# Side-chain substitutions in a minibinder against a cyanobacterial PIN domain protein

The target is a PIN domain-containing protein from Cyanophyceae, and the sequence used here may be just one domain of it.

Target sequence: MSRLFLDTNIYIIGQLQPSSIEETILKWIGFYDPVKQNDIEVIISQELINQILRVSKRVQGKDWGSKIVDKIWQYLHVIFIPETDEIKVEANQLLVNKLITAEDIYIYLSAKYGQADSLISSNRELITAIADV

Starting binder, 78 residues: QTAKELLKSDKPQLFVYFQNNELFKNIDNNPELKALFKFLVEIAKKFGQPLLVVLSDGEVYPIDFEEFEKKLEEFKKQ

Co-folded model of the target and the binder:
Amino acid sequence: MSRLFLDTNIYIIGQLQPSSIEETILKWIGFYDPVKQNDIEVIISQELINQILRVSKRVQGKDWGSKIVDKIWQYLHVIFIPETDEIKVEANQLLVNKLITAEDIYIYLSAKYGQADSLISSNRELITAIADV
Amino acid sequence: QTAKELLKSDKPQLFVYFQNNELFKNIDNNPELKALFKFLVEIAKKFGQPLLVVLSDGEVYPIDFEEFEKKLEEFKKQ
């Protein structure tokens, strides 16, 4: 059983650009096939959902973003990581250092506390930020 | 090239971050994760987008298909 955290841009670009590397990843994990059986668990969090909706509203529209979130819940084996007190405490500690944005902190901590095997992203700024943590 | 220089490239890239470095170093012990990673290496090559593995200690490794198996062998010796 592989446990993955996919960054916002994987979902957004995968839905925007046919035949992209991001779309290929989404196909492989079963995002388009509700009967596909694989041993992949996908971590999501409130901040990831918020980012998907925020970016979607900016680039396509609110309904388009809601459909992406609906597909995540319907087609993927989802593990939802809530913003627990433990996460908030660690987030505040990381914010004091000011090496990483609040949004990126919550993405990183969701993957960490969800025990993601890996975080997959095409976002250099996110990856650069969490590599410095 | 340093890890920071690799991360500063403007080219589209696929990043795989491992919070637990031992998972990547011992990926042969996790066939499902290894299969996913081999898939990512293959599609990165197909699209001309280098795959970068980023570890929790800040180390960055550019990985292509031929280097993937060599990197795994190096980690098994550690």

The site centres on a target strand, S118 to S121, whose backbone is available for pairing. On one side lies a largely hydrophobic helix face bearing I21, T24, I25 and W28. On the other are the helical residues Y108, K112, R124, I127 and I130. The binder lays its first strand along the target's strand and its third helix against the I21 face.

All structures and outcomes here are computed, with each effect judged from a model's assessment of the predicted interface and nothing measured in a laboratory. Each round makes substitutions in the best design so far, called the current lead.

## Round 1: F15→Y and Q49→M

F15→Y with Q49→M in the binder is expected to raise affinity for the target. On the first strand, Y15 keeps the phenylalanine's backbone hydrogen bond to target S121 and its contacts with S121 through R124 and I127. Loop residue 49 still touches target I21, and methionine plausibly suits that hydrophobic partner better than an amide does. Binder Q13 loses a hydrogen bond to target R124, and binder L14 eases away from target I25. Neither substitution can take sole credit, and both are carried forward.

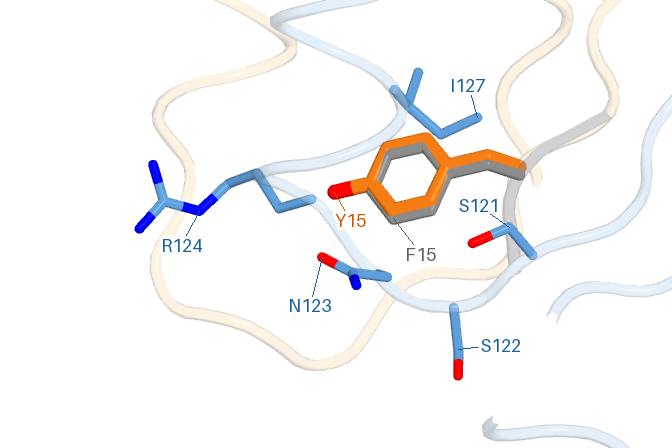
F15→Y beside target S121 to R124 and I127, with the old side chain gray, the new one orange and target residues blue. Only one of the repeated predictions is pictured each time, with dashes for its possible hydrogen bonds; some don't hold up in repeat predictions, and the text doesn't count them.

## Round 2: L33→H and G58→V

The L33→H, G58→V variant is predicted to associate far less readily than the current lead. In the lead, third-helix L33 rests against target D117 and hydrogen-bonds through its backbone to target S2, while G58 on the third strand grazes target A131. The variant cannot be placed reliably on the target, so its contacts are unknown. Valine may crowd a space that suits glycine, but that is an inference.

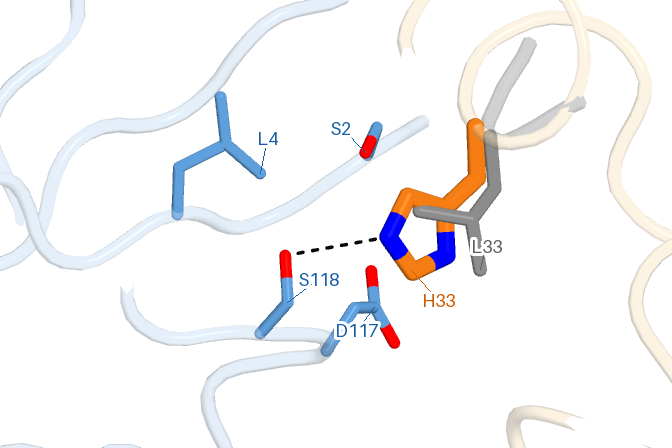
L33→H near target S2, L4, D117 and S118.

## Round 3: Y15→M, L33→S, F39→V and F47→M

For the variant with Y15→M, L33→S, F39→V and F47→M, the modelled interface binds much worse. No trustworthy complex emerges. Along with the leucine beside target D117, the binder gives up aromatic rings: Y15 against the target's S121 region, F39 against T24, I25 and W28, and F47 against S19 to I21. Losing so much packing surface is a likely cause.

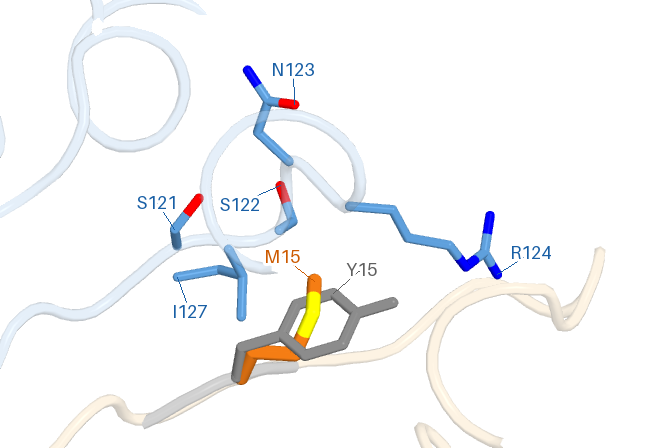
Y15→M beside target S121 to R124 and I127.

## Round 4: K4→R, Q19→A, A35→M and G58→V

Together, K4→R, Q19→A, A35→M and G58→V are expected to lower affinity sharply. In the lead, binder K4 has no stable partner, Q19 lies against target K112, and A35 and G58 just reach target W28 and A131, respectively. The set shortens a contacting side chain and enlarges two small residues. Without a dependable model of the complex, the cause stays open.

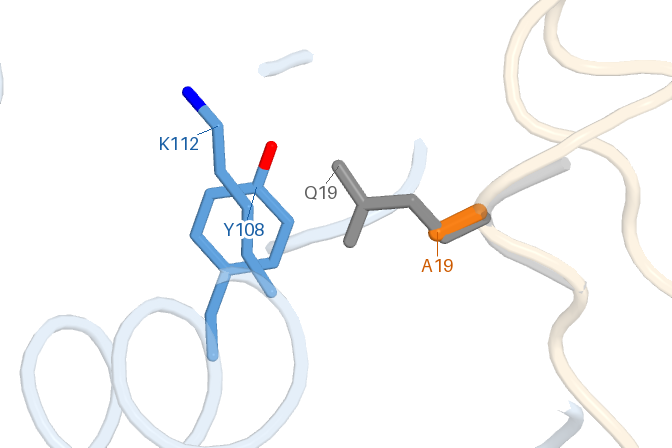
Q19→A near target Y108 and K112.

## Round 5: L23→E and L33→P

With L23→E and L33→P, the binder is predicted to associate less readily than the current lead. Both leucines, on the second and third helices, lie against target D117. E23 now brings a negative charge close to that aspartate. P33, which has no backbone NH, loses the hydrogen bond to target S2 and only brushes it. Charge repulsion and a disturbed helix are both reasonable explanations, and a new hydrogen bond from binder Q19 to the target A116 backbone does not make up the loss.

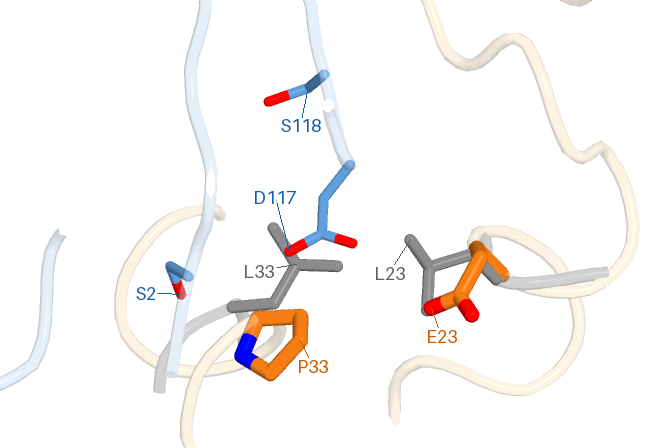
L33→P and L23→E near target S2, D117 and S118.

## Round 6: K4→R, S9→M, L33→R and A44→E

For the K4→R, S9→M, L33→R, A44→E variant, computed binding is far worse. R33 forms a salt bridge with target D117, but R4, M9 and E44 hold no lasting contact, whereas S9 and A44 lightly touch target R124 and I21 in the lead. Binder L40 also separates from target I25 and I120, and binder Y15 loses packing against target S121. The lost packing may outweigh the attractive charge pair.

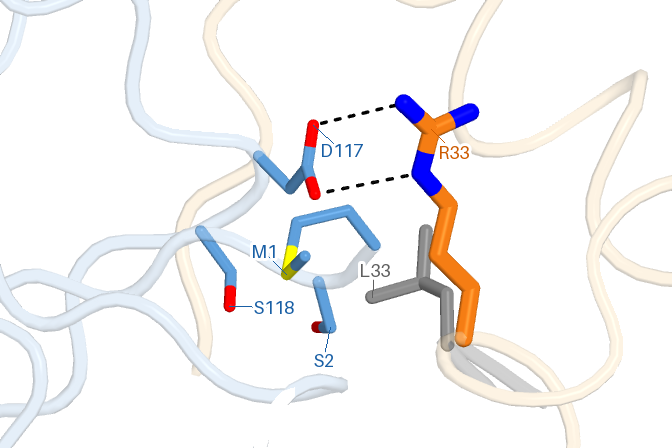
L33→R near target M1, S2, D117 and S118.

## Round 7: K4→N and F18→H

K4→N with F18→H is expected to reduce affinity greatly. On the first helix, N4 only skims target D132. On the pairing strand, F18 covers target S118, whereas H18 turns to target D117 and hydrogen-bonds to its backbone. Binder Q19 gains hydrogen bonds to the backbone of target A111 and A116, while binder L40 leaves target I25. Position 18 may need a hydrophobic side chain more than an extra polar bond, although it is not tested alone.

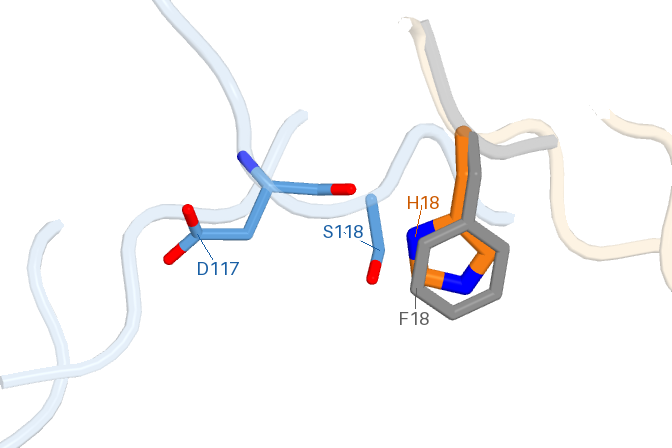
F18→H beside target D117 and S118.

## Round 8: L14→V and V16→R

The binder carrying L14→V and V16→R is predicted to associate much less readily than the current lead. Both positions are on the pairing strand, where L14 lightly meets target I21, I25, I120 and S121, and V16 lightly meets target S118 and L119. The model finds no convincing bound arrangement. A long, charged arginine may fit poorly in these mostly nonpolar surroundings.

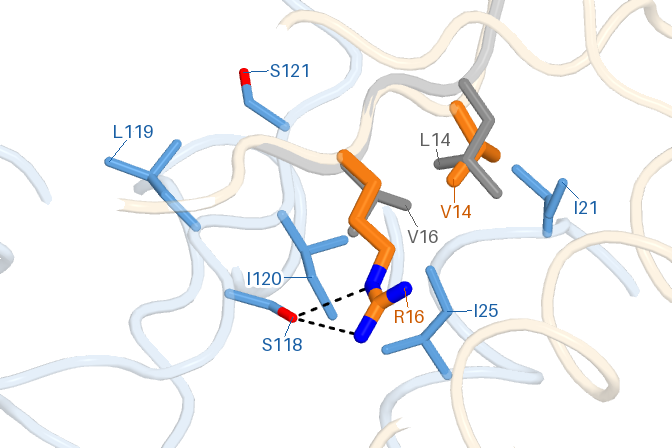
L14→V and V16→R near target I21, I25 and S118 to S121.

## Round 9: K4→R and K8→Q

For the K4→R, K8→Q variant, the modelled interface binds about as well as before. Both positions are on the first helix. Residue 4 has no persistent partner in either form, and Q8 gives up only a faint contact with target R124. Little seems to be at stake in these swaps, and the lead is unchanged.

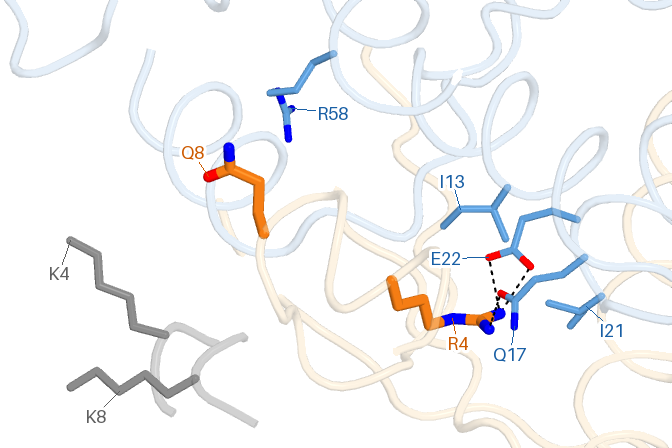
K4→R and K8→Q, with the old binder laid onto the new pose and target I13, Q17, I21, E22 and R58 drawn.

## Round 10: L23→M and M49→Q

L23→M with M49→Q is expected to weaken affinity substantially. M23 keeps the leucine's contact with target D117, while Q49, the starting residue, scarcely reaches target I21. Binder L14 gains packing against target I21 and I25. The result fits a benefit from covering I21 with residue 49, but these modest contact changes do not fully explain so large a drop, and L23→M may contribute.

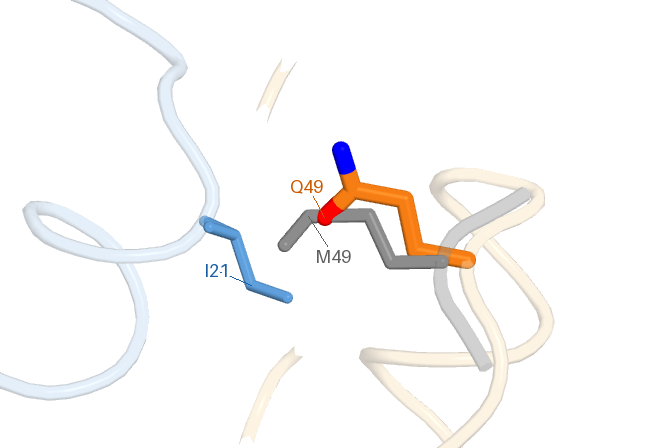
M49→Q beside target I21.

## Round 11: A44→I and F47→M

The A44→I, F47→M variant is predicted to engage the target far less readily than the current lead. In the lead's third helix, A44 sits at the edge of target I21 and F47 spreads over target S19, S20 and I21. The variant's placement is too uncertain to read contacts from. Crowding by the branched isoleucine and loss of the flat ring are both possible causes.

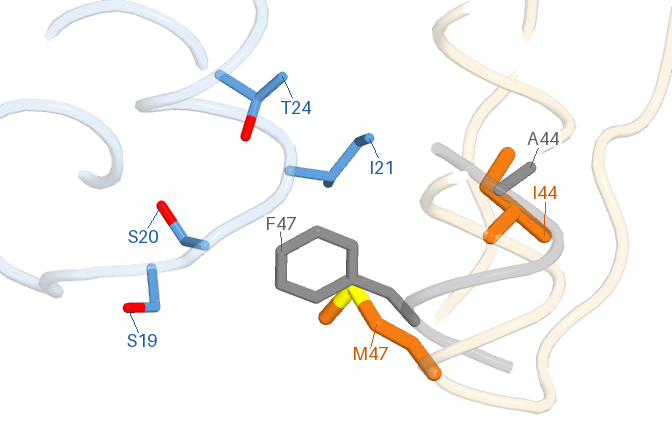
F47→M and A44→I near target S19, S20, I21 and T24.

## Round 12: F18→L, E32→G, K46→E and F47→H

For the variant with F18→L, E32→G, K46→E and F47→H, predicted binding is essentially unchanged. L18 stays hydrophobic and still covers target S118. H47 keeps a ring against target S20 and I21 and adds hydrogen bonds to the S19 and I21 backbone. G32 gives up a hydrogen bond to target M1 but removes a negative charge near target D39, and residue 46 remains without a partner. Binder L33 also loses its contacts with target S2 and D117. Gains and losses may cancel, and the set is not kept.

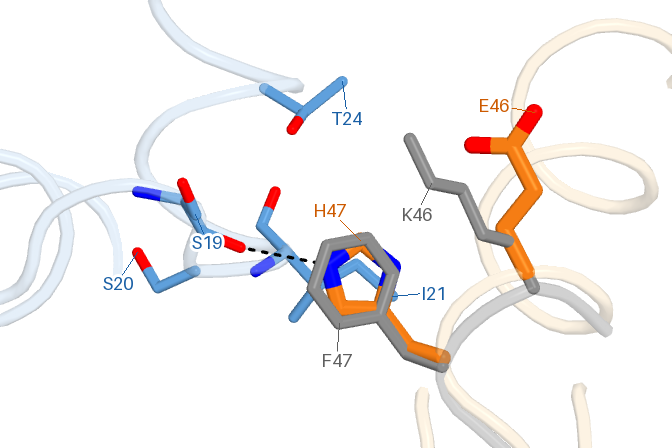
F47→H and K46→E with target S19, S20, I21 and T24.

## Round 13: I43→T and M49→R

I43→T with M49→R is expected to leave affinity roughly intact. On the third helix, T43 still meets target I21 but trades target I25 for T24. R49 lies against I21, probably through its aliphatic stem, and forms a salt bridge with target E22. Polar residues thus seem acceptable here while I21 stays covered. The lead retains I43 and M49.

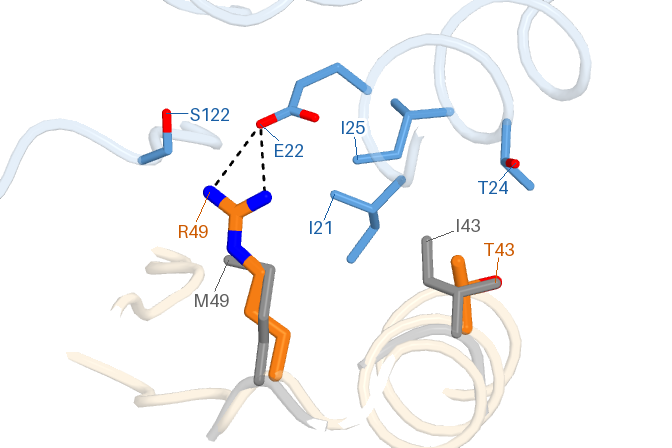
I43→T and M49→R near target I21, E22, T24, I25 and S122.

## Round 14: Y15→F, L36→Q, I43→N and F47→S

With Y15→F, L36→Q, I43→N and F47→S, the binder is predicted to associate less readily than the current lead. F15 preserves the tyrosine's contacts. Along the third helix, Q36 keeps target W28 but exchanges packing on target L4 for a hydrogen bond to S2. N43 leaves target I21 and I25 for T24, and S47 retains only I21. This helix face has probably become too polar for its partner, and new hydrogen bonds from binder L7, K11 and Q13 to target R124 do not compensate.

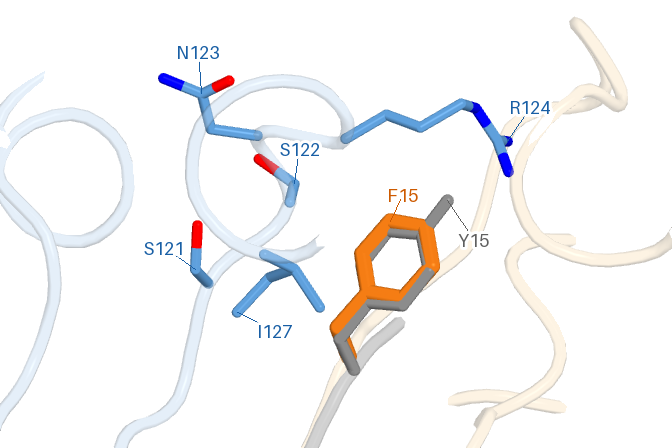
Y15→F beside target S121 to R124 and I127.

## Round 15: A3→G, Q19→E, E32→Y and A44→T

For the A3→G, Q19→E, E32→Y, A44→T variant, the modelled interface binds better. Loop residue E19 stays against target K112, now with a complementary charge, and adds packing and a hydrogen bond with target Y108. Y32 keeps contact with target M1 and D39, losing the hydrogen bond to M1 but also the like charge beside D39. G3 has no steady partner, and T44, like the alanine, only grazes target I21.

Binder Y17 and F18 gain contact with target Y108 and D117, respectively, while binder L33 releases target S2 and D117 and binder L40 leaves target I25. Better charge matching at positions 19 and 32 is a plausible explanation, though neither is isolated. All four substitutions enter the new lead.

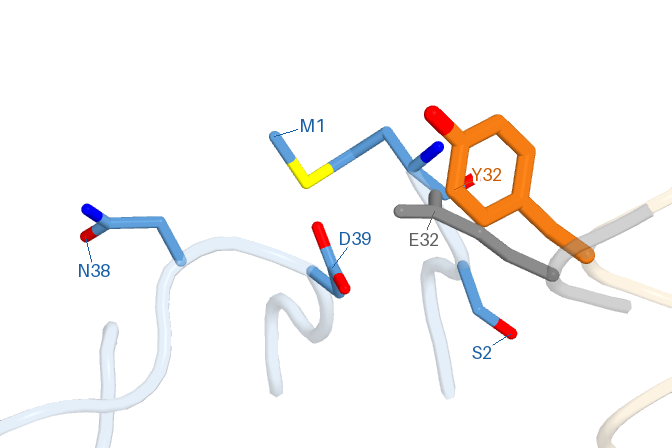
E32→Y near target M1, S2, N38 and D39.

## Round 16: L7→F and P62→L

L7→F with P62→L is expected to leave affinity about where it is. On the first helix, F7 settles against target R124, I127 and T128, which leucine hardly reaches. Position 62 on the third strand makes no regular contact in either form. The lead's salt bridge from binder K4 to target D132 disappears, perhaps offsetting the new packing. Neither substitution is retained.

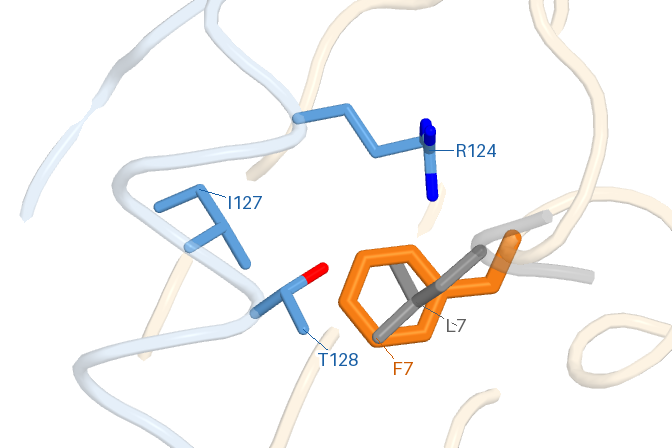
L7→F beside target R124, I127 and T128.

## Round 17: Y15→V and L36→I

The Y15→V, L36→I variant is predicted to associate far less readily than the current lead. V15 keeps the backbone bond to target S121 and the contact with I127, but no longer covers S121 through R124. I36 stays on target W28 and swaps target I120 for L4. Binder K4 and F18 lose target D132 and D117, although binder L14, L33 and L40 gain some packing. The likely lesson is that backbone pairing at position 15 needs a broad side chain to support it, though L36→I may share the blame.

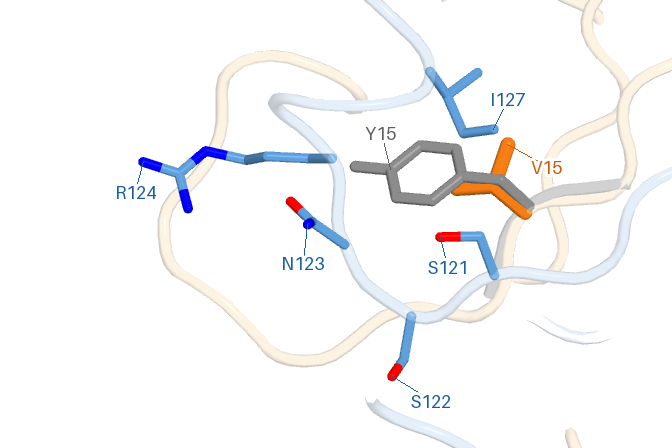
Y15→V beside target S121 to R124 and I127.

## Round 18: L14→F, Y15→W, A35→F and F47→V

For the variant with L14→F, Y15→W, A35→F and F47→V, computed binding is much worse. The set enlarges the binder residues facing target I25, the S121 region and W28, and removes the ring over target S19 to I21. No reliable complex is obtained, so overcrowding and lost coverage remain conjectures.

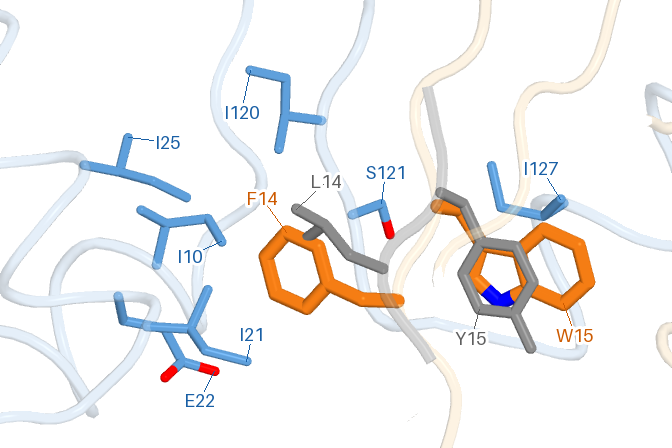
Y15→W and L14→F with target I10, I21, E22, I25, I120, S121 and I127.

## The final design

The best design is the lead from round 15, which carries A3→G, F15→Y, Q19→E, E32→Y, A44→T and Q49→M. It is predicted to bind far better than the starting binder, and its interface is modelled with confidence.

Final binder: QTGKELLKSDKPQLYVYFENNELFKNIDNNPYLKALFKFLVEITKKFGMPLLVVLSDGEVYPIDFEEFEKKLEEFKKQ

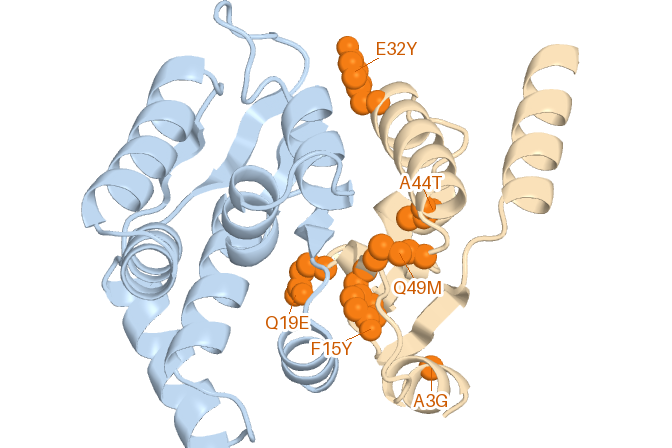
The whole final complex, with the target pale blue, the binder pale orange and side chains that differ from the start as orange spheres.

## What this target wants from a binder

The predictions favor a paired strand, with binder Y15 and Y17 bonded backbone to backbone with target S121 and L119. Position 15 does best with a tyrosine or phenylalanine ring, and position 18 with a hydrophobic residue such as phenylalanine or leucine.

They also favor covering the target's I21, I25 and W28 face with binder L36, F39, I43, F47 and M49. Threonine at 43, histidine at 47 and arginine at 49 are tolerated in variants that keep I21 covered. At the rim, the preferred design places E19 by target Y108 and K112 and an uncharged Y32 by target D39.

Because every substitution comes with others, the warnings are inferences. The predictions argue against an acid at binder position 23 beside target D117, arginine at 16, replacing L14, L33 or G58, stripping the rings from 15, 39 or 47, and making the third helix's contact face broadly polar. A new hydrogen bond or salt bridge is not expected to repay a substantial loss of hydrophobic packing.